Mutating a nanobody against the molecular chaperone TorD

The target was the molecular chaperone TorD from Gammaproteobacteria.

Target sequence: MDMHEQATAVTSTAGSTVSGDTVPELRAQGAIHRLLARLLEQEIDADLLQLLRSDLREPLAAVGIGLDGLMPAAETTDGQILEALAEEYTGLLVAPGGVSPYFSVFETGCMFQHPCDRVVEAYHAAGWDYRRHYSGEFPDHIGTMLGFVGILFDAEADAREGITDADAEEIARQRTAFIVDLLAPWAPGWCRRAAQAALHPFYRQLLGLLEQMLWSEISALVDRRQLRDIQLSNRREPKKLDYNADFRKASGV

Starting nanobody, numbered sequentially along the chain rather than by an antibody scheme: ELQLVESGGGLVQAGGSLTVSCAASGFIFRLDTLGWSRQAPGKERELVAYILPFGITYYEDTVKGRFTISRDNAKNTLYLQMNSLKPEDTAMYYCARKKLGRREWDYWGQGTQVTVSG

Predicted starting complex, target first:
Amino acid sequence: MDMHEQATAVTSTAGSTVSGDTVPELRAQGAIHRLLARLLEQEIDADLLQLLRSDLREPLAAVGIGLDGLMPAAETTDGQILEALAEEYTGLLVAPGGVSPYFSVFETGCMFQHPCDRVVEAYHAAGWDYRRHYSGEFPDHIGTMLGFVGILFDAEADAREGITDADAEEIARQRTAFIVDLLAPWAPGWCRRAAQAALHPFYRQLLGLLEQMLWSEISALVDRRQLRDIQLSNRREPKKLDYNADFRKASGV
Amino acid sequence: ELQLVESGGGLVQAGGSLTVSCAASGFIFRLDTLGWSRQAPGKERELVAYILPFGITYYEDTVKGRFTISRDNAKNTLYLQMNSLKPEDTAMYYCARKKLGRREWDYWGQGTQVTVSG
């Protein structure tokens, strides 16, 4: 479900008039995280570029993301726009020479270390098969991890609507633990550094937004002492990928 | 510090229009859920409309089609445009905020009075 369809559905459910209805907000959170995951897990293709210019234009503008670098000009074709986006995506989100989008690499310099094992354990505990996603070989890629958060928002909404028999409070606890224990220690710091490295204005704006969203989510879930510890954790210098160390071992995951 | 300050209330004839505003400061305006509630004399406060990040809106049934919630992120201001006003819309109107993903509204303004005569 995309975000403009979510907005229409929320408006039509206003008939209840009951305060405290969280399902529309859970659906919105799910849709937002799925969009962010898509933008981080795959290149922007021609279809997505057209959505960014049309149905997604106003939602993104509402959070401060404009169309800079996404619009044709006299000397710039859609093909050239897509190529520039693909080059930036590769440099930031696939094989960066700088700040790596993988939890294990950010923490240790090596793929598939203990941080990745913790992420996979969380996926298994929730019964989620991450290998069916676009970045399925790399479970601790930030895009995959955000996609899982989106899935947990949707799963909580489903449980609260009675679509499933799942325990909504347990899903909310799993989502909180995943954000606080596995994303919070590194992901805002990665976002800040990746945004500073970004050359394309769309990715720079997107990564800045993601950092702010992560801080907002984290600050709602932890007390002041925990928040300070998380802020200090994100000030650490990240490790760089050692392409020769454990890369061959990790590729068998 | 977090502040929500409403303005624009007043007396209006039935069938008329009025816009109320809420100036916000001290938080990341564009990433929070913002809303309007109202409380008529002798009644419980009720949620009127809210707007989520990315522009998703929600309206109480009795105002849907007549009221429009919007926000201007450059001015950190939330609006409620009220058209086709009825005497039943007479109430104190309150601006509110909650963090994305939370159930509780954690900051409220002082309110602005809207009175619809006729």
């Amino acid at each position: 479900m995309d975000m403009h369809e979510q907005a229409t559905a929320v408006t039509s459910t206003a008939g209840s008039t009951v305060s405290g209805d969280t399902v529309p907000e859970l659906r919105a959170q799910g849709a937002i995280h799925r969009l962010l995951a898509r933008l981080l897990e795959q290149e922007i293709d021609a279809d997505l570029l057209q959505l960014l210019r049309s149905d997604l234009r106003e939602p993104l503008a509402a959070v401060g993301i404009g169309l800079d670098g996404l619009m044709p000009a006299a000397e710039t074709t859609d093909g050239q726009i897509l190529e520039a986006l693909a080059e930036e995506y590769t440099g930031l989100l696939v094989a960066p020479g700088g700040v790596s989008p993988y939890f294990s690499v950010f923490e240790t310099g090596c793929m598939f270390q203990h941080p990745c094992d913790r992420v996979v354990e969380a996926y298994h505990a929730a019964g989620w098969d991450y290998r069916r996603h676009y970045s399925g070989e790399f479970p601790d890629h930030i895009g995959t991890m955000l996609g899982f958060v989106g899935i947990l928002f949707d799963a909580e909404a489903d449980a609260r609507e009675g679509i499933t028999d799942a325990d909504a409070e347990e899903i909310a606890r799993q989502r909180t633990a995943f954000i606080v224990d596995l994303l919070a220690p590194w992901a805002p710091g990665w976002c800040r550094r990746a945004a500073q490295a970004a050359l394309h204005p769309f990715y720079r704006q997107l990564l800045g937004l993601l950092e702010q969203m992560l801080w907002s989510e984290i600050s709602a879930l932890v007390d002041r002492r925990q928040l300070r510890d998380i802020q200090l954790s994100n000030r650490r210098e990240p490790k760089k990928l050692d392409y020769n160390a454990d890369f061959r071992k990790a590729s068998g995951v | 510090e977090l502040q929500l300050v409403e303005s624009g209330g007043g007396l209006v004839q039935a069938g008329g229009s009025l816009t109320v505003s809420c100036a916000a400061s001290g938080f990341i305006f564009r990433l929070d859920t913002l809303g309007w509630s109202r409380q008529a004399p002798g009644k419980e406060r009720e949620l009127v409309a809210y707007i989520l990040p990315f522009g998703i809106t929600y309206y109480e049934d009795t105002v849907k089609g007549r009221f429009t919630i919007s926000r201007d992120n450059a001015k950190n201001t939330l609006y409620l445009q009220m058209n086709s006003l009825k005497p039943e819309d007479t109430a104190m109107y309150y601006c509110a905020r909650k963090k994305l993903g939370r159930r509780e509204w954690d900051y409220w303004g002082q309110g602005t009075q809207v009175t619809v005569s006729g």

All structures and changes in binding described here were computed, not measured.

1. The first design, I56T, likely bound more loosely than the starting nanobody, which remained the current lead. Ile56, in the binder's CDR2, had rested against target Ala28, whereas the threonine version could not be placed reliably. A smaller, more polar side chain may have been a poorer partner for that alanine's methyl group.

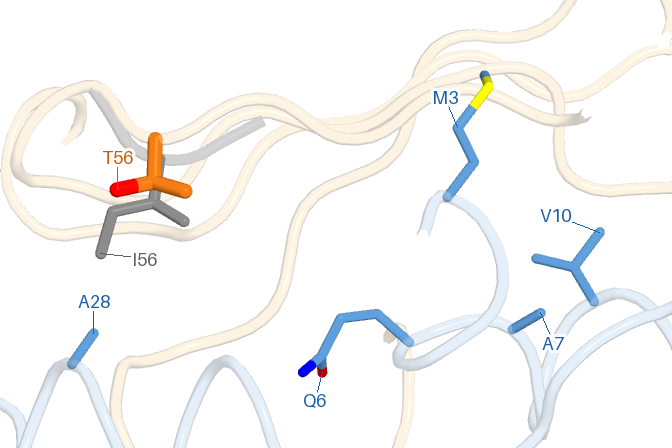
I56T near target Val10 and Ala28, with the old side chain in gray, the new one in orange and target residues in blue. These views use one predicted model apiece and draw its polar contacts as dashes; the text follows the consensus of the predictions, so the two can differ.

2. The binder bearing L31Y was predicted to engage TorD much less tightly than the current lead. Leu31, in CDR1, had packed against target Gln212 and Met213. No dependable binding mode emerged with tyrosine, whose rigid ring may have been too bulky to lie against that helix.

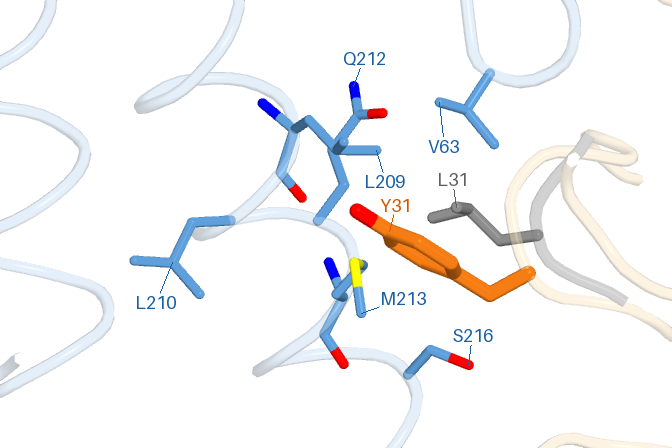
L31Y overlaid on the earlier design's pose, with target Val63, Leu209, Gln212 and Met213.

3. Against the current lead, K99H likely lost on binding. Lys99, in CDR3, had hydrogen-bonded to target Ser219 and leaned on Ala220. The mutant's position was uncertain, but histidine is shorter and mostly uncharged, so it plausibly could not reproduce the reach of lysine.

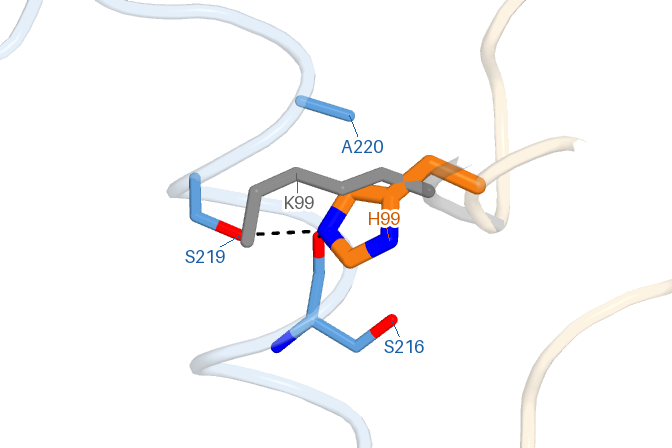
K99H beside target Ser216, Ser219 and Ala220.

4. The next mutation was L31W, and what followed was a large predicted impairment of binding relative to the current lead. Where leucine had met target Gln212 and Met213, tryptophan gave no trustworthy complex. Together with the tyrosine result, this suggested that binder position 31 had little room for a large aromatic ring.

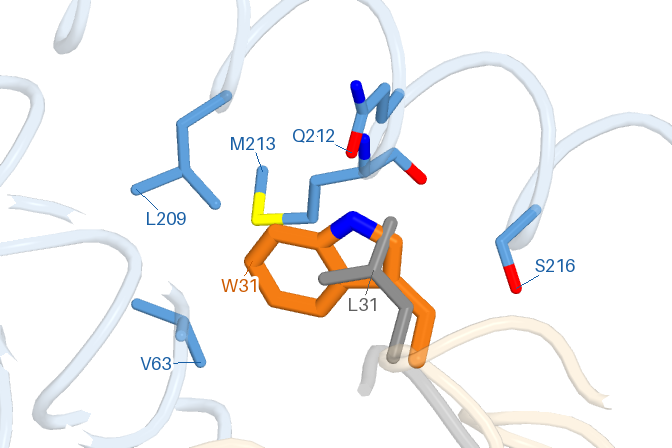
L31W among target Val63, Leu209, Gln212 and Met213.

5. With Y58R, predicted affinity fell below that of the current lead. Tyr58, in CDR2, had lain against target Pro24, and the arginine design had no well-defined placement. A flexible, charged side chain may have been a poor match for the nonpolar proline ring.

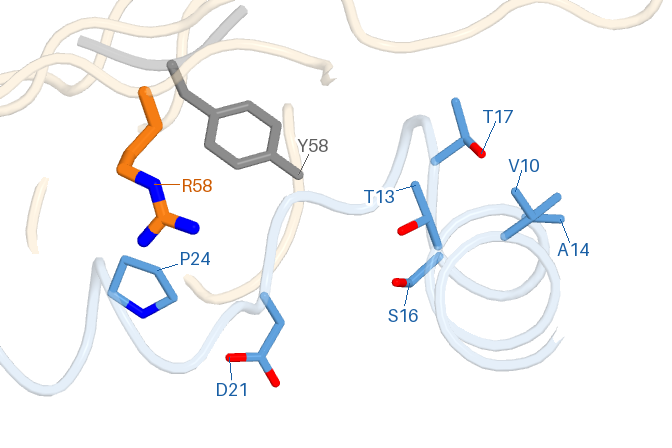
Y58R with target Thr17, Asp21 and Pro24.

6. Compared with the current lead, P53F ranked far higher for predicted binding. Pro53, in CDR2, had only grazed target Val63, but phenylalanine packed against Ala28, Gln29, Ile32 and Val63, apparently filling an underused, largely hydrophobic patch between helices. The nanobody also shifted: its Phe29 gained contacts with target Leu209, Gln212 and Met213, while its Leu31 left Gln212. The benefit may therefore have come from both the new ring and the reseating of CDR1. This design became the current lead.

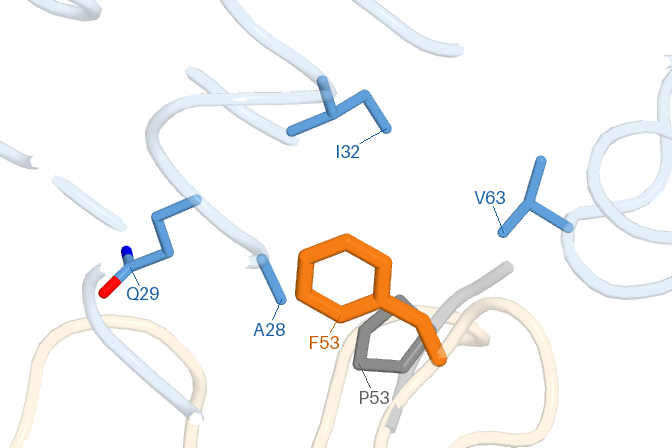
P53F with target Ala28, Gln29, Ile32 and Val63.

7. Adding L100D gave a binder that was likely far looser than the current lead. Leu100, in CDR3, had contacted target Gln29, Met213, Ser216 and Glu217, with its backbone hydrogen-bonded to Ser216. The aspartate design could not be positioned with confidence. It presumably gave up nonpolar packing while bringing a negative charge close to target Glu217.

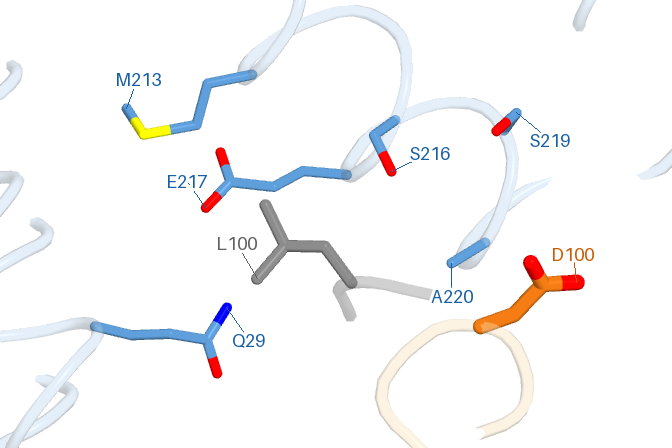
L100D overlaid on the earlier design's pose, with target Gln29, Met213, Ser216 and Glu217.

8. The design carrying Y58A was expected to hold the target about as tightly as the current lead, and it was not carried forward. Alanine lost the contact with target Pro24 and formed no steady replacement. A hydrogen bond from binder Arg30 to target Gln212 and a salt bridge from binder Arg103 to target Glu169 also disappeared. Neither these links nor the tyrosine ring seemed essential.

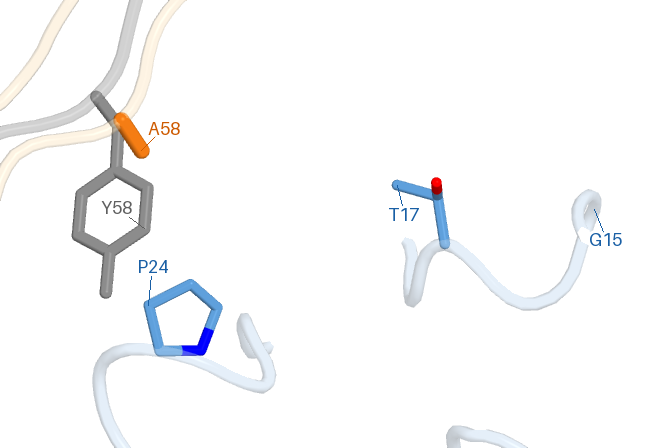
Y58A near target Gly15, Thr17 and Pro24.

9. R30W likely lost heavily to the current lead on binding. Arg30, in CDR1, had packed against target Val63 and Gly64 and hydrogen-bonded to Gln212 and the Val63 backbone. Tryptophan yielded no convincing arrangement, perhaps because its broad ring could not fit while offering a hydrogen bond to that backbone.

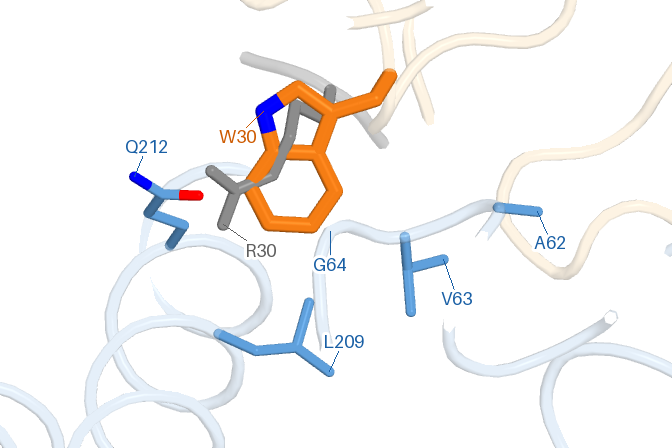
R30W beside target Val63, Gly64 and Gln212.

10. The same position was then changed by R30H, with essentially no net effect on predicted binding, so the current lead stood. Histidine kept the packing on target Val63 and Gly64 and hydrogen-bonded to both backbones, though not to Gln212. As the nanobody moved, its Phe54 met target Ala14 and formed a backbone-to-backbone hydrogen bond with Gly15, and its Ile56 reached target Thr13. In exchange, binder Tyr58, Lys99 and Arg103 lost their respective contacts with target Pro24, Ser216 and Glu169. Backbone hydrogen bonding may have mattered more here than arginine's charge, although the other exchanges blurred that reading.

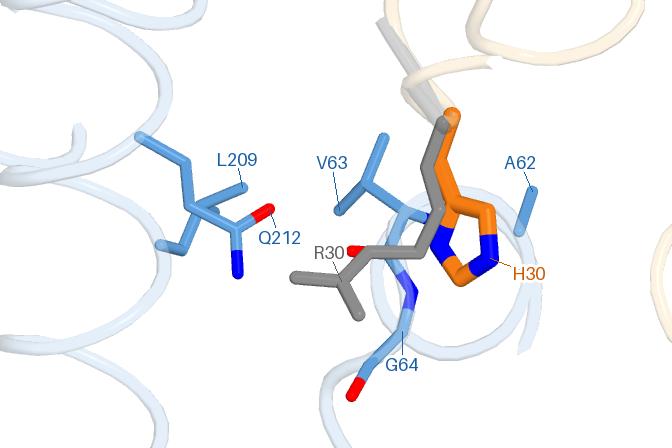
R30H with target Ala62, Val63, Gly64 and Gln212.

11. With F29L, modelled affinity dropped relative to the current lead. Phe29, in CDR1, had spread across target Leu209, Gln212, Met213 and Ser216, while leucine merely brushed Gln212 and Ser216. In the shifted complex, binder Arg30 traded its hydrogen bonds to target Val63 and Gln212 for one to the Ala61 backbone, and binder Leu31 came off target Ile32. Hydrophobicity alone seemed insufficient, and covering this helix face probably took the width of the ring.

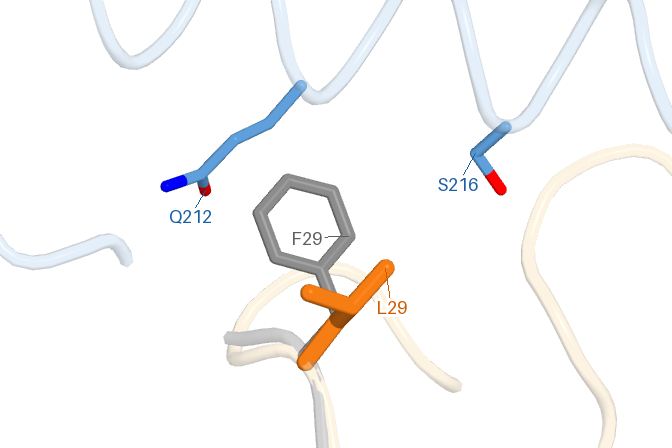
F29L with target Gln212 and Ser216, the old binder overlaid on the new pose.

12. Set against the current lead, F54V ranked far lower for predicted binding. Phe54, in CDR2, had nestled against target Ile32, Pro59 and Val63, whereas valine made only glancing contact with Ala28, Pro59, Ala62 and Val63. The binder moved, and its Phe29 lost target Leu209, Gln212 and Met213. New contacts from binder Leu31 to target Gln212 and from binder Lys99 to target Ala220 evidently did not compensate. Shrinking one aromatic anchor appeared to unseat another.

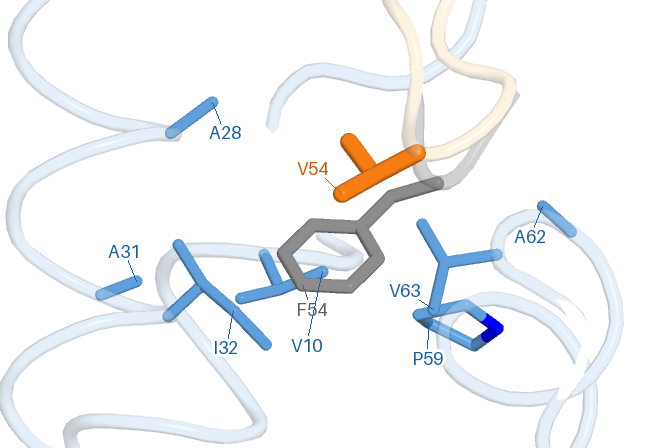
F54V among target Ala28, Ile32, Pro59, Ala62 and Val63.

13. The L52W design likely bound far more loosely than the current lead. Leu52, in CDR2, had sat against target Pro24 and Glu25. With no reliable complex for the mutant, the contacts could not explain the loss, though crowding against that helix was a reasonable guess.

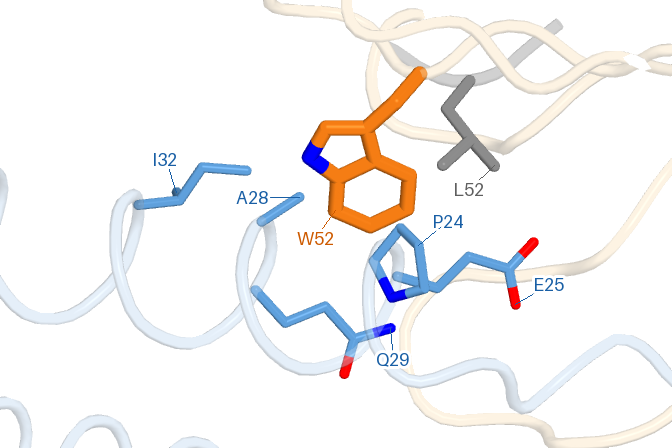
L52W near target Pro24, Glu25 and Ala28.

14. The binder bearing Y58V was predicted to engage TorD more tightly than the current lead. Valine kept the contact with target Pro24 and added Val18 in the neighbouring loop. The pose adjusted, with binder Arg102 gaining a hydrogen bond to the target Ser219 backbone and binder Lys99 leaving target Ser216. A compact, branched hydrophobe may have offered surface that alanine lacked, without tyrosine's bulk or arginine's charge. Y58V joined P53F in the current lead.

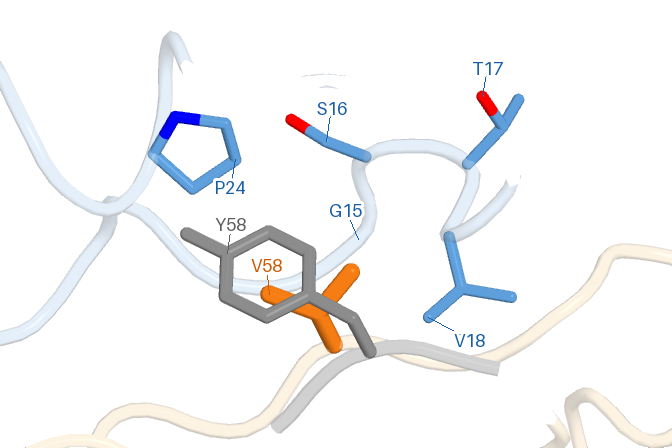
Y58V with target Thr17, Val18 and Pro24.

15. Against the current lead, L100Y likely won on binding, and it was kept. Leu100 had been touching target Gln29, Met213 and Ser216. Tyrosine packed against Gln29, Met213 and Glu217, hydrogen-bonded to Glu217, and used its backbone to bond with Ser216. A nonpolar ring tipped with a hydrogen-bond donor plausibly suited this partly greasy, partly acidic site, where aspartate had offered neither feature.

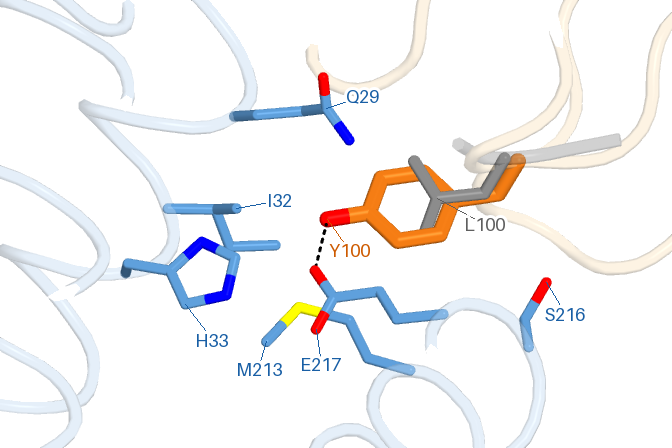
L100Y among target Gln29, Met213, Ser216 and Glu217.

The best design overall was P53F/Y58V/L100Y, which had a confidently modelled interface and ranked far above the starting nanobody for predicted binding.

Final sequence: ELQLVESGGGLVQAGGSLTVSCAASGFIFRLDTLGWSRQAPGKERELVAYILFFGITVYEDTVKGRFTISRDNAKNTLYLQMNSLKPEDTAMYYCARKKYGRREWDYWGQGTQVTVSG

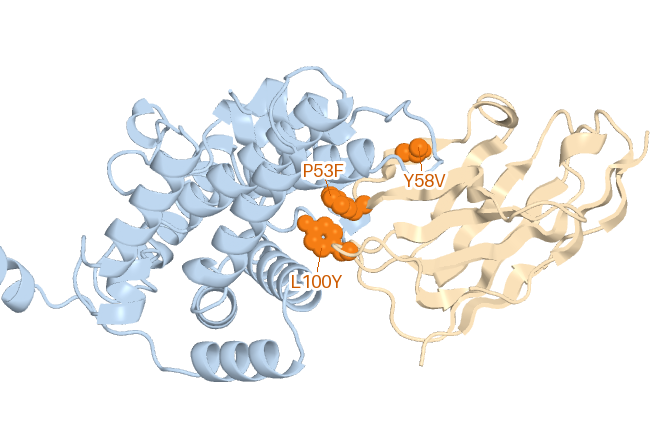
The whole final complex, with TorD in pale blue, the nanobody in pale orange and the P53F/Y58V/L100Y side chains as orange spheres.

Taken together, the predictions favored a binder that covered TorD's hydrophobic helical surface with well-fitted rings. Binder Phe53 and Phe54 shared the patch around target Ile32 and Val63, while binder Phe29 lay across target Leu209, Gln212 and Met213. Introducing the ring at 53 brought the only large predicted gain, and smaller aliphatic residues at 29 or 54 were disfavored.

Around that core, the predictions preferred valine at binder position 58, by target Val18 and Pro24, and tyrosine at binder position 100, by target Met213 and Glu217. Binder position 30 accepted arginine or histidine, although Arg30 retained only its packing on target Val63 in the final model. Binder Ile56 and Lys99 each fared better than the one alternative tried. The salt bridge from binder Lys98 to target Glu25 appeared in both the starting and final models, but its contribution was never tested.

The predictions argued against large aromatics at binder position 31, tryptophan at 30 or 52, arginine at 58 and aspartate at 100. Added bulk seemed to help only where the target had room and matching chemistry for it.